The target was a bacterial type 1 fimbrial protein, possibly a single domain of it. Its site was a surface of strands and loops, running from the loop at Val71 across Met73, Pro74 and His76 to Val146, Met148 and Gly150. The starting design, a 78-residue minibinder, laid helix 1 along this surface, with Phe61 and Trp65 of helix 4 beside it. All structures and effects on binding were computed, and none was tested by experiment.

Target: MNRNIAIVVALLCASSAVHAQQGTITFVGQIVQETCVVAPASNGSGDGPDFTVHLPSLSQRALDGAGKRGVAMPFHVVVGSNERPCRQHNVRARFVDAGDNNTAGRLANRGTAANVDIVVQSAQQQDINLNSNAGSLMVPINPAGVGMLGWSANYHATAAASAGSVTARLQYLLDYP

Starting design: MSSIEIQQAAARIYHKLMFAAFSPHPKKAIKELLKEIKEKEPEEVVKAYEEVNKDGKVLPFEEFWEKFLELAEKYQNQ

Folding the sequences together gives this model.
């Protein structure tokens, strides 16, 4: 048996497909309710409730002091569709700490850049406190059974930022008040 | 407009486009959004938006983002 052939086969067999099945789906509903479909975000890579939002590269000079920010990058979650309307009246996100929330209600950077957080804002660009959920607003589900939640993510300097990577995780649950 | 300002316009407009597209009357809402953009945005932004959305189809974010930025920079240099 050729050792090189076995190594190639073992490498191919050891290549675990990363299943997007590690996504988190939160259901908040009534007793006999159709589960509302959560559609992919408009900005981000992923085809389920777990997705990645990419922020543009930003010059360090843009973050050269506390409170400085970059571009507020939009991302969205849709509940319901024409094919599977959501029979709830309203939808709201409840943000929970996946381990990256800081005491300011932003996301602490798990990357290498110093003095930079990620701030999450409403679609109207008002800061959301991810610990208290202040700023996370309820939106109506329209009569066609579709609800749209929209947010922005941005860099937020806590002091003059260093160059480096920026990454953090945001966890959300949906409820239907 | 600086590169950051163009990106901010793209993000602002795409939020509004998504809400219009998912409204009960998307065609009406998108038409009203075009009117708002023409009233409130700089000429290079208006031209870029009209070109990107000329077929009336809402593009996926990444495609909208790339095309809009390219076109807005092109039109600001004319």
């Amino acid at each position: 048996m050729n050792r090189n052939i076995a190594i190639v086969v073992a490498l191919l067999c050891a290549s675990s497909a990363v299943h997007a099945q590690q996504g988190t789906i939160t259901f908040v509903g009534q007793i006999v309710q159709e589960t509302c479909v959560v559609a992919p975000a408009s900005n981000g890579s992923g085809d389920g409730p777990d997705f990645t939002v990419h922020l543009p590269s930003l010059s360090q000079r843009a973050l050269d002091g506390a409170g400085k920010r970059g571009v507020a990058m939009p991302f969205h979650v849709v509940v319901g569709s024409n094919e599977r309307p959501c029979r709830q009246h309203n939808v709201r996100a409840r943000f929970v700490d996946a381990g990256d929330n800081n005491t300011a209600g932003r996301l602490a950077n798990r990357g290498t850049a110093a003095n930079v957080d990620i701030v999450v804002q409403s679609a109207q660009q008002q800061d959301i406190n991810l610990n208290s959920n202040a700023g996370s607003l309820m939106v109506p589900i329209n009569p066609a059974g579709v609800g749209m939640l929209g947010w922005s993510a941005n860099y937020h300097a806590t002091a003059a930022a260093s160059a480096g990577s920026v990454t953090a995780r945001l966890q959300y649950l949906l409820d239907y008040p | 407009m600086s590169s950051i300002e163009i990106q901010q316009a793209a993000a602002r407009i795409y939020h509004k486009l998504m809400f219009a597209a998912f409204s009960p009357h998307p065609k009406k809402a998108i038409k009203e959004l075009l009117k708002e953009i023409k009233e409130k945005e700089p000429e290079e932004v208006v031209k870029a938006y009209e070109e990107v959305n000329k077929d009336g189809k809402v593009l996926p974010f990444e495609e909208f983002w790339e095309k809009f930025l390219e076109l807005a920079e092109k039109y600001q240099n004319q």

Each variant was made from, and compared with, the best design so far, the incumbent. The first, p.Gln8Asn, shortened a helix 1 side chain that rested on target Val71. Model output showed greatly improved binding, and it became the incumbent. Asn8 kept that contact and hydrogen-bonded to the target backbone at Gly70 and Ala72, while binder Ile4 reached target Leu58 and binder Trp65 reached Val71. The shorter amide probably sat at the right distance to pair with the loop's backbone.

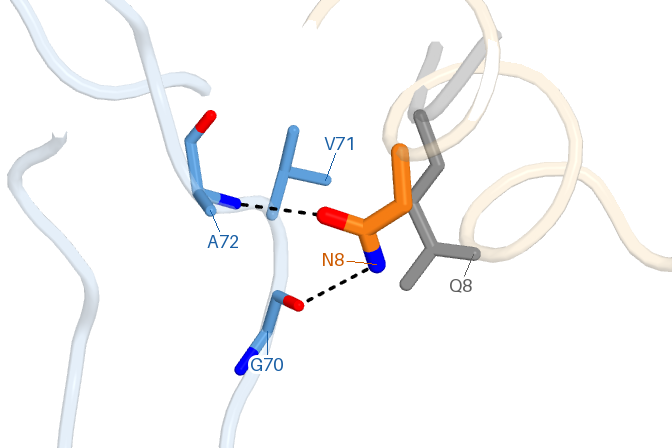
Binder p.Gln8Asn beside target Gly70, Val71 and Ala72, with the old side chain gray, the new one orange and target residues blue. Only one of the repeated predictions is pictured each time, with dashes for its possible hydrogen bonds; the text counts only contacts that most of the models share.

In p.Met18Gln, an amide replaced a helix 1 methionine lying against target Ala41, Ser42, His76 and Met148. The predicted effect on binding was negative, and the variant was dropped. Gln18 hydrogen-bonded to the Ala41 backbone but lost Met148, suggesting that the bond did not repay the lost nonpolar packing.

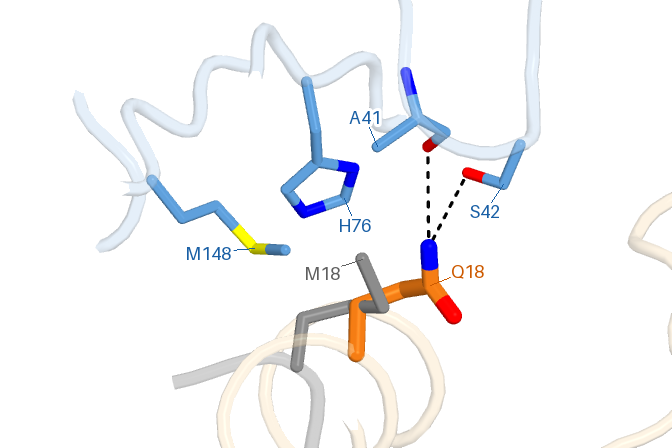
Binder p.Met18Gln with target Ala41, Ser42, His76 and Met148.

The substitution p.Ile4Trp enlarged a residue near the start of helix 1 that touched target Leu58. It weakened the modelled interaction and was discarded. Trp4 found no stable contact, and binder Asn8 lost its bonds to Gly70 and Ala72, although its backbone gained one to target Gln125. The rigid ring seemingly fitted poorly and shifted the helix.

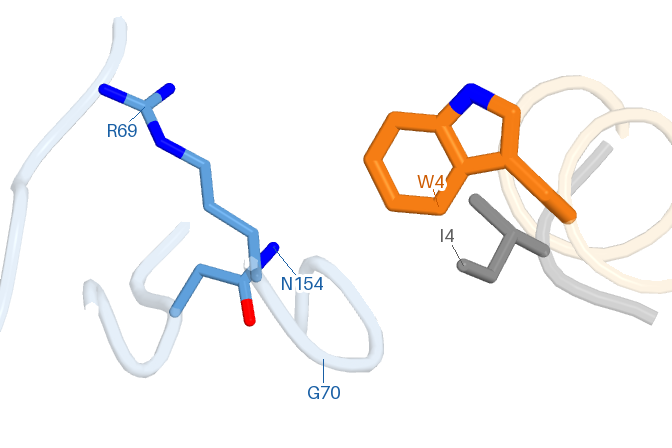
Binder p.Ile4Trp near target Arg69, Gly70 and Asn154, with the old binder laid onto the new pose.

The pair p.Asn8Trp/p.Met18Val replaced both the amide bonded to the target's Gly70–Ala72 backbone and the methionine against His76 and Met148. Predicted binding was severely impaired, so the incumbent stayed. The variant could not be placed on the target with confidence. Bulk at position 8 and shorter reach at 18 were both plausible causes.

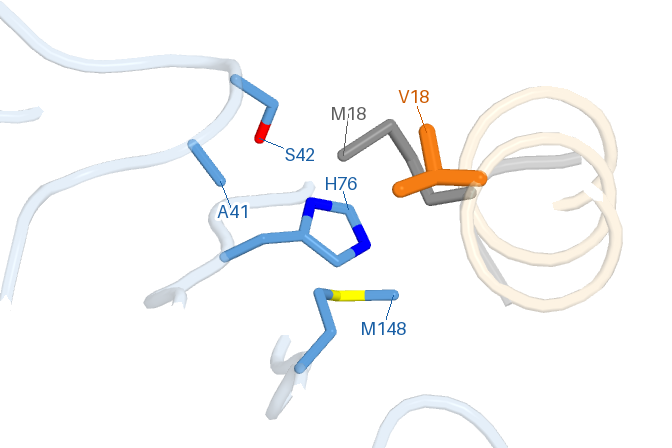
Binder p.Met18Val with target Ala41, Ser42, His76 and Met148, the variant laid onto the earlier design's pose.

With p.Asn8Lys, the same backbone-bonded amide became a long, charged side chain. The computed effect was strongly negative, and Asn8 was retained. Lys8 touched target Val71 without bonding to the loop, and the contacts of binder Ile4 with Leu58 and Trp65 with Val71 disappeared. This reversed the gains of p.Gln8Asn, implying that they depended on the short amide.

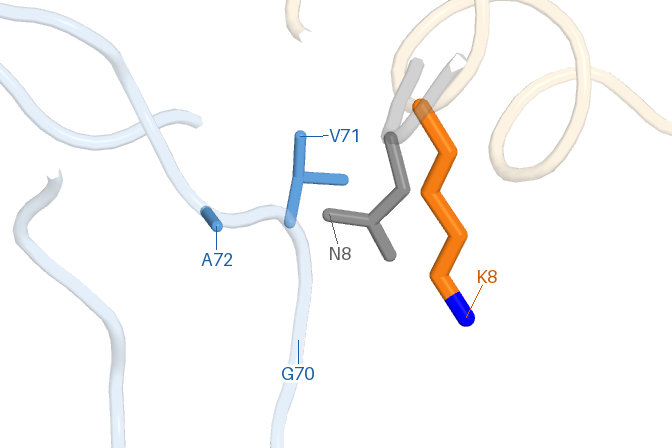
Binder p.Asn8Lys beside target Gly70, Val71 and Ala72.

At the far end of helix 1, p.Phe22Trp enlarged a ring that packed against target Val78, Val146 and Met148 while its backbone bonded to Asn142. The modelled interaction was about the same, and the incumbent stood. Trp22 kept the same partners, so the patch apparently tolerated a larger ring without rewarding it.

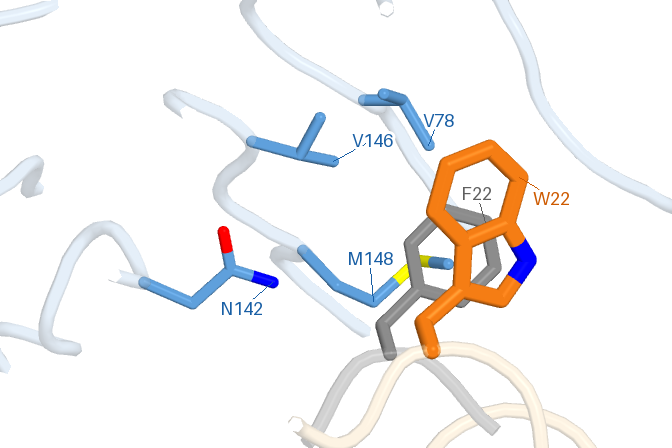
Binder p.Phe22Trp with target Val78, Asn142, Val146 and Met148.

Next, p.Phe22Tyr added a hydroxyl to the ring on that nonpolar patch. Model output showed improved binding, and this became the incumbent. Tyr22 had the same contacts as phenylalanine, which left the gain unexplained.

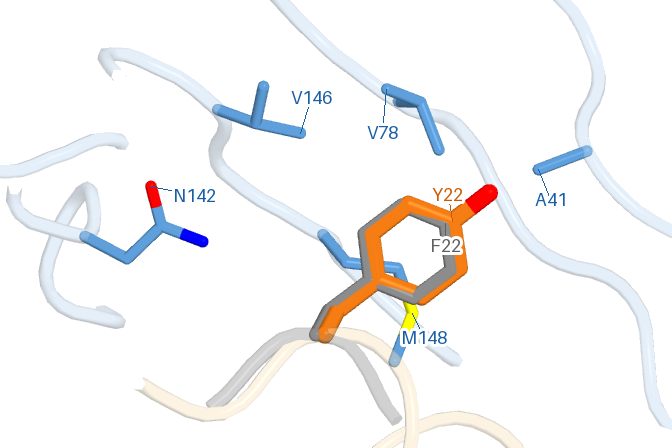
Binder p.Phe22Tyr with target Ala41, Val78, Asn142, Val146 and Met148.

The variant p.His15Met/p.Met18Leu/p.Phe19Val/p.Pro24Ala reworked the middle of helix 1 and the following loop. Binder His15 had packed among target Pro74, His76, Ala123, Gly150 and Trp151, hydrogen-bonding to His76, Ser152 and the Trp151 backbone. Binder Met18 had touched Ala41, His76 and Met148; Phe19, Ala123 and Met148; and Pro24, Pro143. The predicted effect was positive, and all four were carried forward. Met15 gave up the hydrogen bonds and His76 but kept the other packing. Leu18 held His76 and Met148, Val19 held Met148, and Ala24 held Pro143. Nonpolar packing may have sufficed here without the histidine's bonds, though no single substitution could be credited.

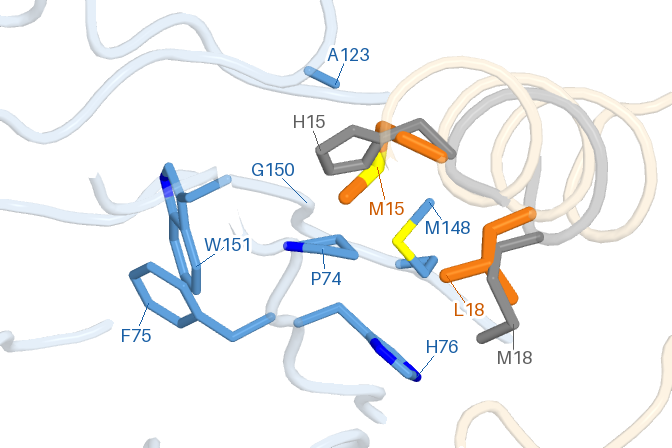
Binder p.His15Met/p.Met18Leu with target Pro74, Phe75, His76, Ala123, Met148, Gly150 and Trp151.

In p.Asn8Val, a branched nonpolar residue replaced the amide bonded to target Gly70 and Ala72. It weakened the modelled interaction and was not kept. Val8 only grazed Val71, binder Ile4 left target Leu58, and binder Ala11 left Pro74. Small size alone was evidently insufficient without a group that could bond to the backbone.

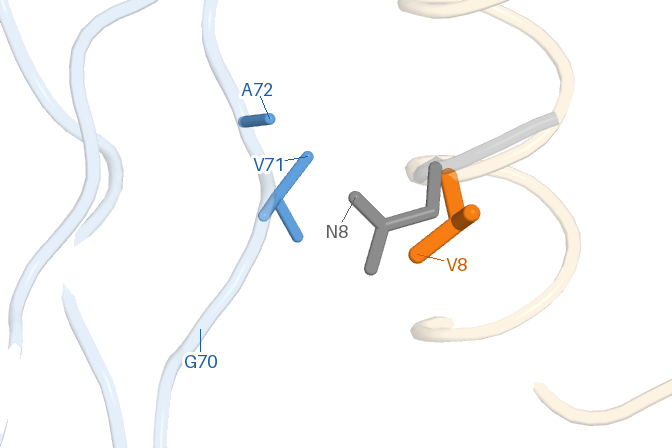
Binder p.Asn8Val beside target Gly70, Val71 and Ala72.

The pair p.Gln7Glu/p.Asn8Asp turned two amides into acids, one resting on target Val71 and the other also bonded to Gly70 and Ala72. Predicted binding was impaired, and both were dropped. Glu7 stayed on Val71, but Asp8 lost the backbone bonds, and binder Ile4 moved from Leu58 to Val71. Aspartate has asparagine's shape but cannot donate a hydrogen bond to a backbone carbonyl. That was a likely cause, although Glu7 may have contributed.

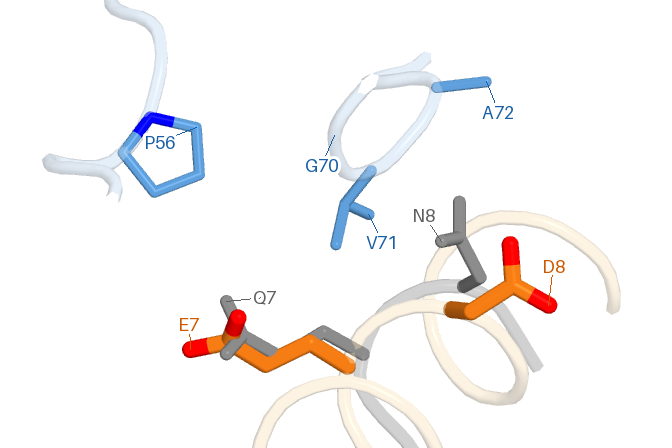
Binder p.Gln7Glu/p.Asn8Asp with target Pro56, Gly70, Val71 and Ala72.

The variant p.Ile4Met/p.Trp65Lys changed the isoleucine on target Leu58 and the helix 4 tryptophan on target Met73. The computed effect was positive, making it the incumbent. Met4 settled against Gly70 and Val71, while Lys65 merely brushed Met73. Binder Ala11 gained Ala72 and Tyr14 gained Pro74, and Asn8 kept its bonds while losing its packing on Val71. A flexible methionine may have let the helix seat better, but neither substitution was tested alone.

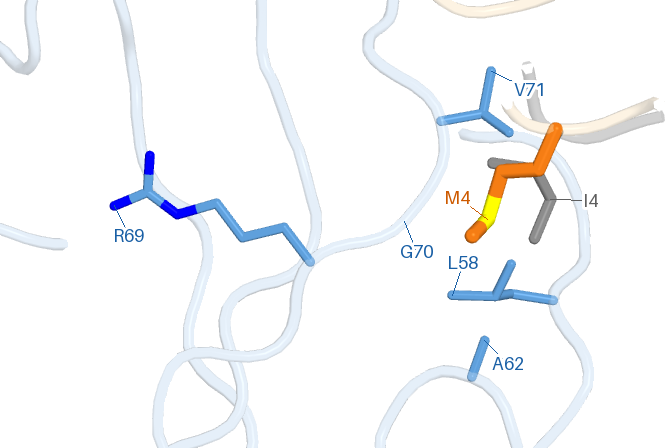
Binder p.Ile4Met with target Leu58, Ala62, Arg69, Gly70 and Val71.

In p.Tyr14Phe/p.Val19Phe/p.Ala24Val/p.Phe61Tyr, the outgoing Tyr14 touched target Pro74, Val19 grazed Ala123 and Met148, Ala24 touched Pro143, and Phe61 lay on Met73 and Pro74. The set weakened the modelled interaction and was discarded. Phe14 kept Pro74, Phe19 packed against Met148, Val24 added Pro140 and Tyr61 added Asn43, but binder Met15 lost target Trp151. Added bulk at the edges may have disturbed the central packing.

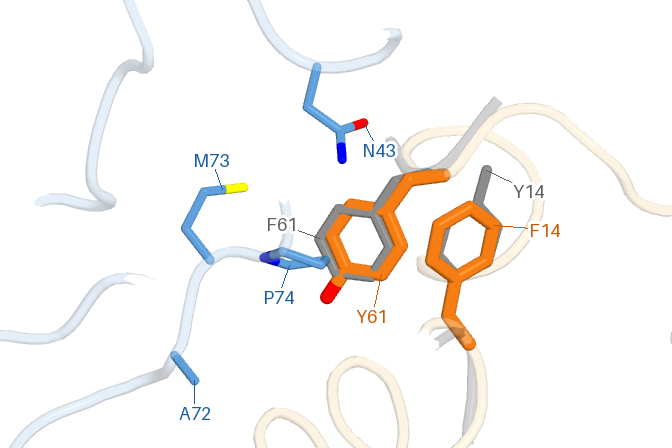
Binder p.Tyr14Phe/p.Phe61Tyr with target Asn43, Ala72, Met73 and Pro74.

The substitution p.Ser23Asn altered a loop residue just after helix 1 that only skimmed target Asn142. Model output showed greatly impaired binding, and Ser23 stayed. Asn23 made no lasting contact, binder Tyr22 lost its backbone bond to Asn142, and binder Ala24 left Pro143. The serine probably mattered by shaping the turn that positioned its neighbours.

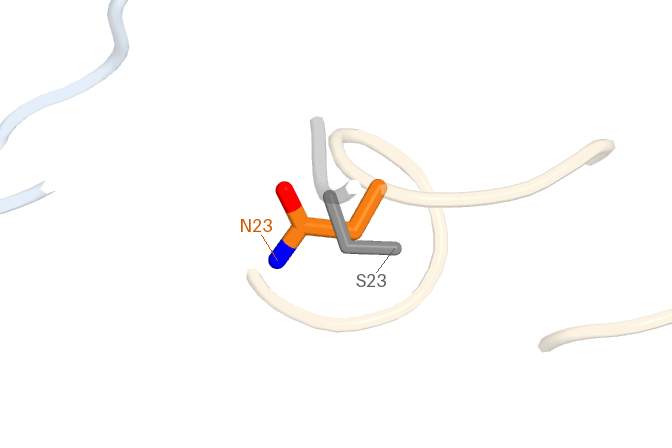
Binder p.Ser23Asn, with no target residue close enough to be drawn.

The variant p.Met4Arg/p.Leu18Ile/p.Glu62Ser/p.Lys65Tyr replaced the methionine on target Gly70 and Val71, the leucine on His76 and Met148, and two helix 4 residues that lightly touched Met73, with Glu62 also grazing Asn43. The predicted effect was strongly negative, and none was kept. Arg4 bonded to the Arg69 backbone and touched Gly70, Ile18 kept the leucine's partners, Ser62 made no stable contact, and Tyr65 grazed Val71. Binder Asn8 lost its backbone bonds and Ala11 lost Ala72. Arg4 may have pulled the helix out of register, though the other substitutions could not be excluded.

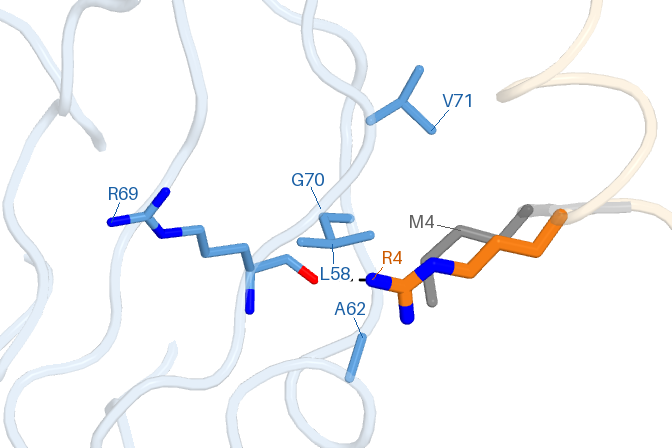
Binder p.Met4Arg with target Leu58, Ala62, Arg69, Gly70 and Val71.

The reversion p.Tyr22Phe removed the hydroxyl from the ring on target Val78, Val146 and Met148. It left the modelled interaction about the same, and Tyr22 remained. Phe22 kept those contacts and the backbone bond to Asn142, while binder Val19 packed against Met148. The earlier advantage of tyrosine therefore seemed uncertain or dependent on the surrounding sequence.

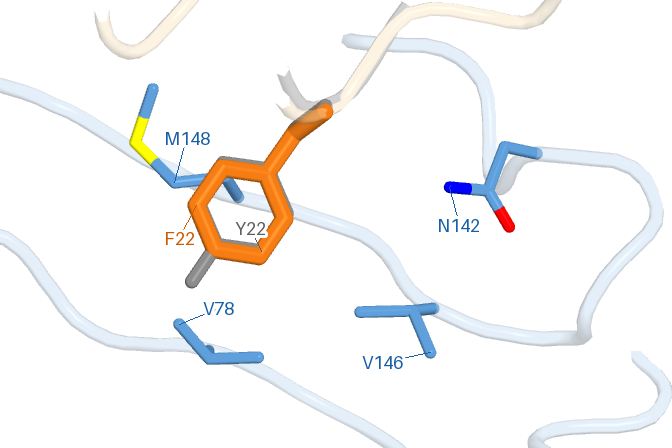
Binder p.Tyr22Phe with target Val78, Asn142, Val146 and Met148.

On its own, p.Tyr14Phe removed the hydroxyl from the helix 1 ring against target Pro74. Predicted binding was essentially unaltered, and the incumbent stood. Phe14 kept Pro74, and binder Val19 again packed against Met148. The ring seemed sufficient, which suggested that the earlier loss with Phe14 involved its companion substitutions.

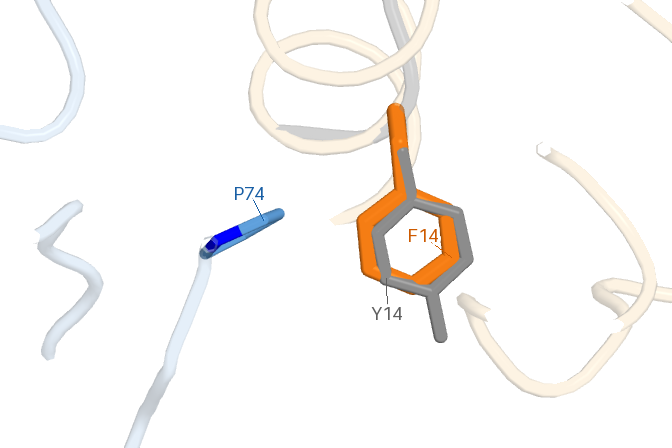
Binder p.Tyr14Phe beside target Pro74.

The best design overall carried p.Ile4Met/p.Gln8Asn/p.His15Met/p.Met18Leu/p.Phe19Val/p.Phe22Tyr/p.Pro24Ala/p.Trp65Lys. It was predicted to bind far better than the starting design, with a confidently modelled interface.

Final design: MSSMEIQNAAARIYMKLLVAAYSAHPKKAIKELLKEIKEKEPEEVVKAYEEVNKDGKVLPFEEFKEKFLELAEKYQNQ

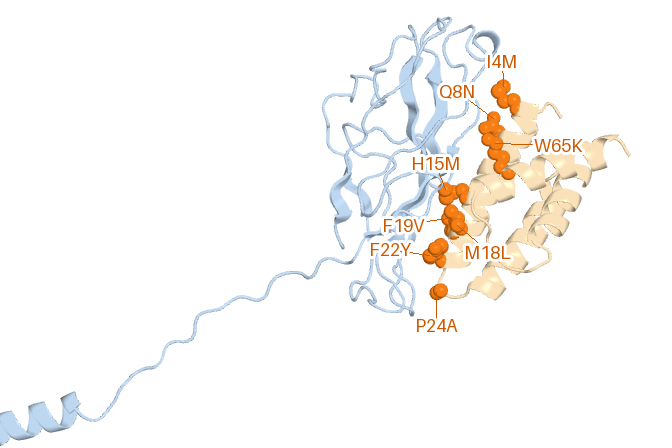
The final complex, with the target pale blue, the binder pale orange and side chains that differ from the start as orange spheres.

The predictions favored a helix secured at both ends, with nonpolar packing between. At one end, binder position 8 needed a short, neutral amide to bond to the target's Gly70 and Ala72 backbone, and every variant that lost those bonds fared worse. Nearby, the best design had flexible Met4 against Gly70 and Val71. In the middle, binder Ala11, Tyr14, Met15 and Phe61 surrounded target Pro74, with Met15 reaching Trp151 and nonpolar Leu18 covering His76 and Met148. At the other end, any of the aromatic rings tried at position 22 suited target Val78, Val146 and Met148, while Ser23 appeared to support the backbone bond to Asn142.

The predictions argued against replacing Asn8, and against tryptophan at position 4, glutamine at 18 and asparagine at 23. Arginine at 4 was suspect but never isolated. New hydrogen bonds or edge contacts were not favored when they came at the expense of the anchoring bonds or central packing.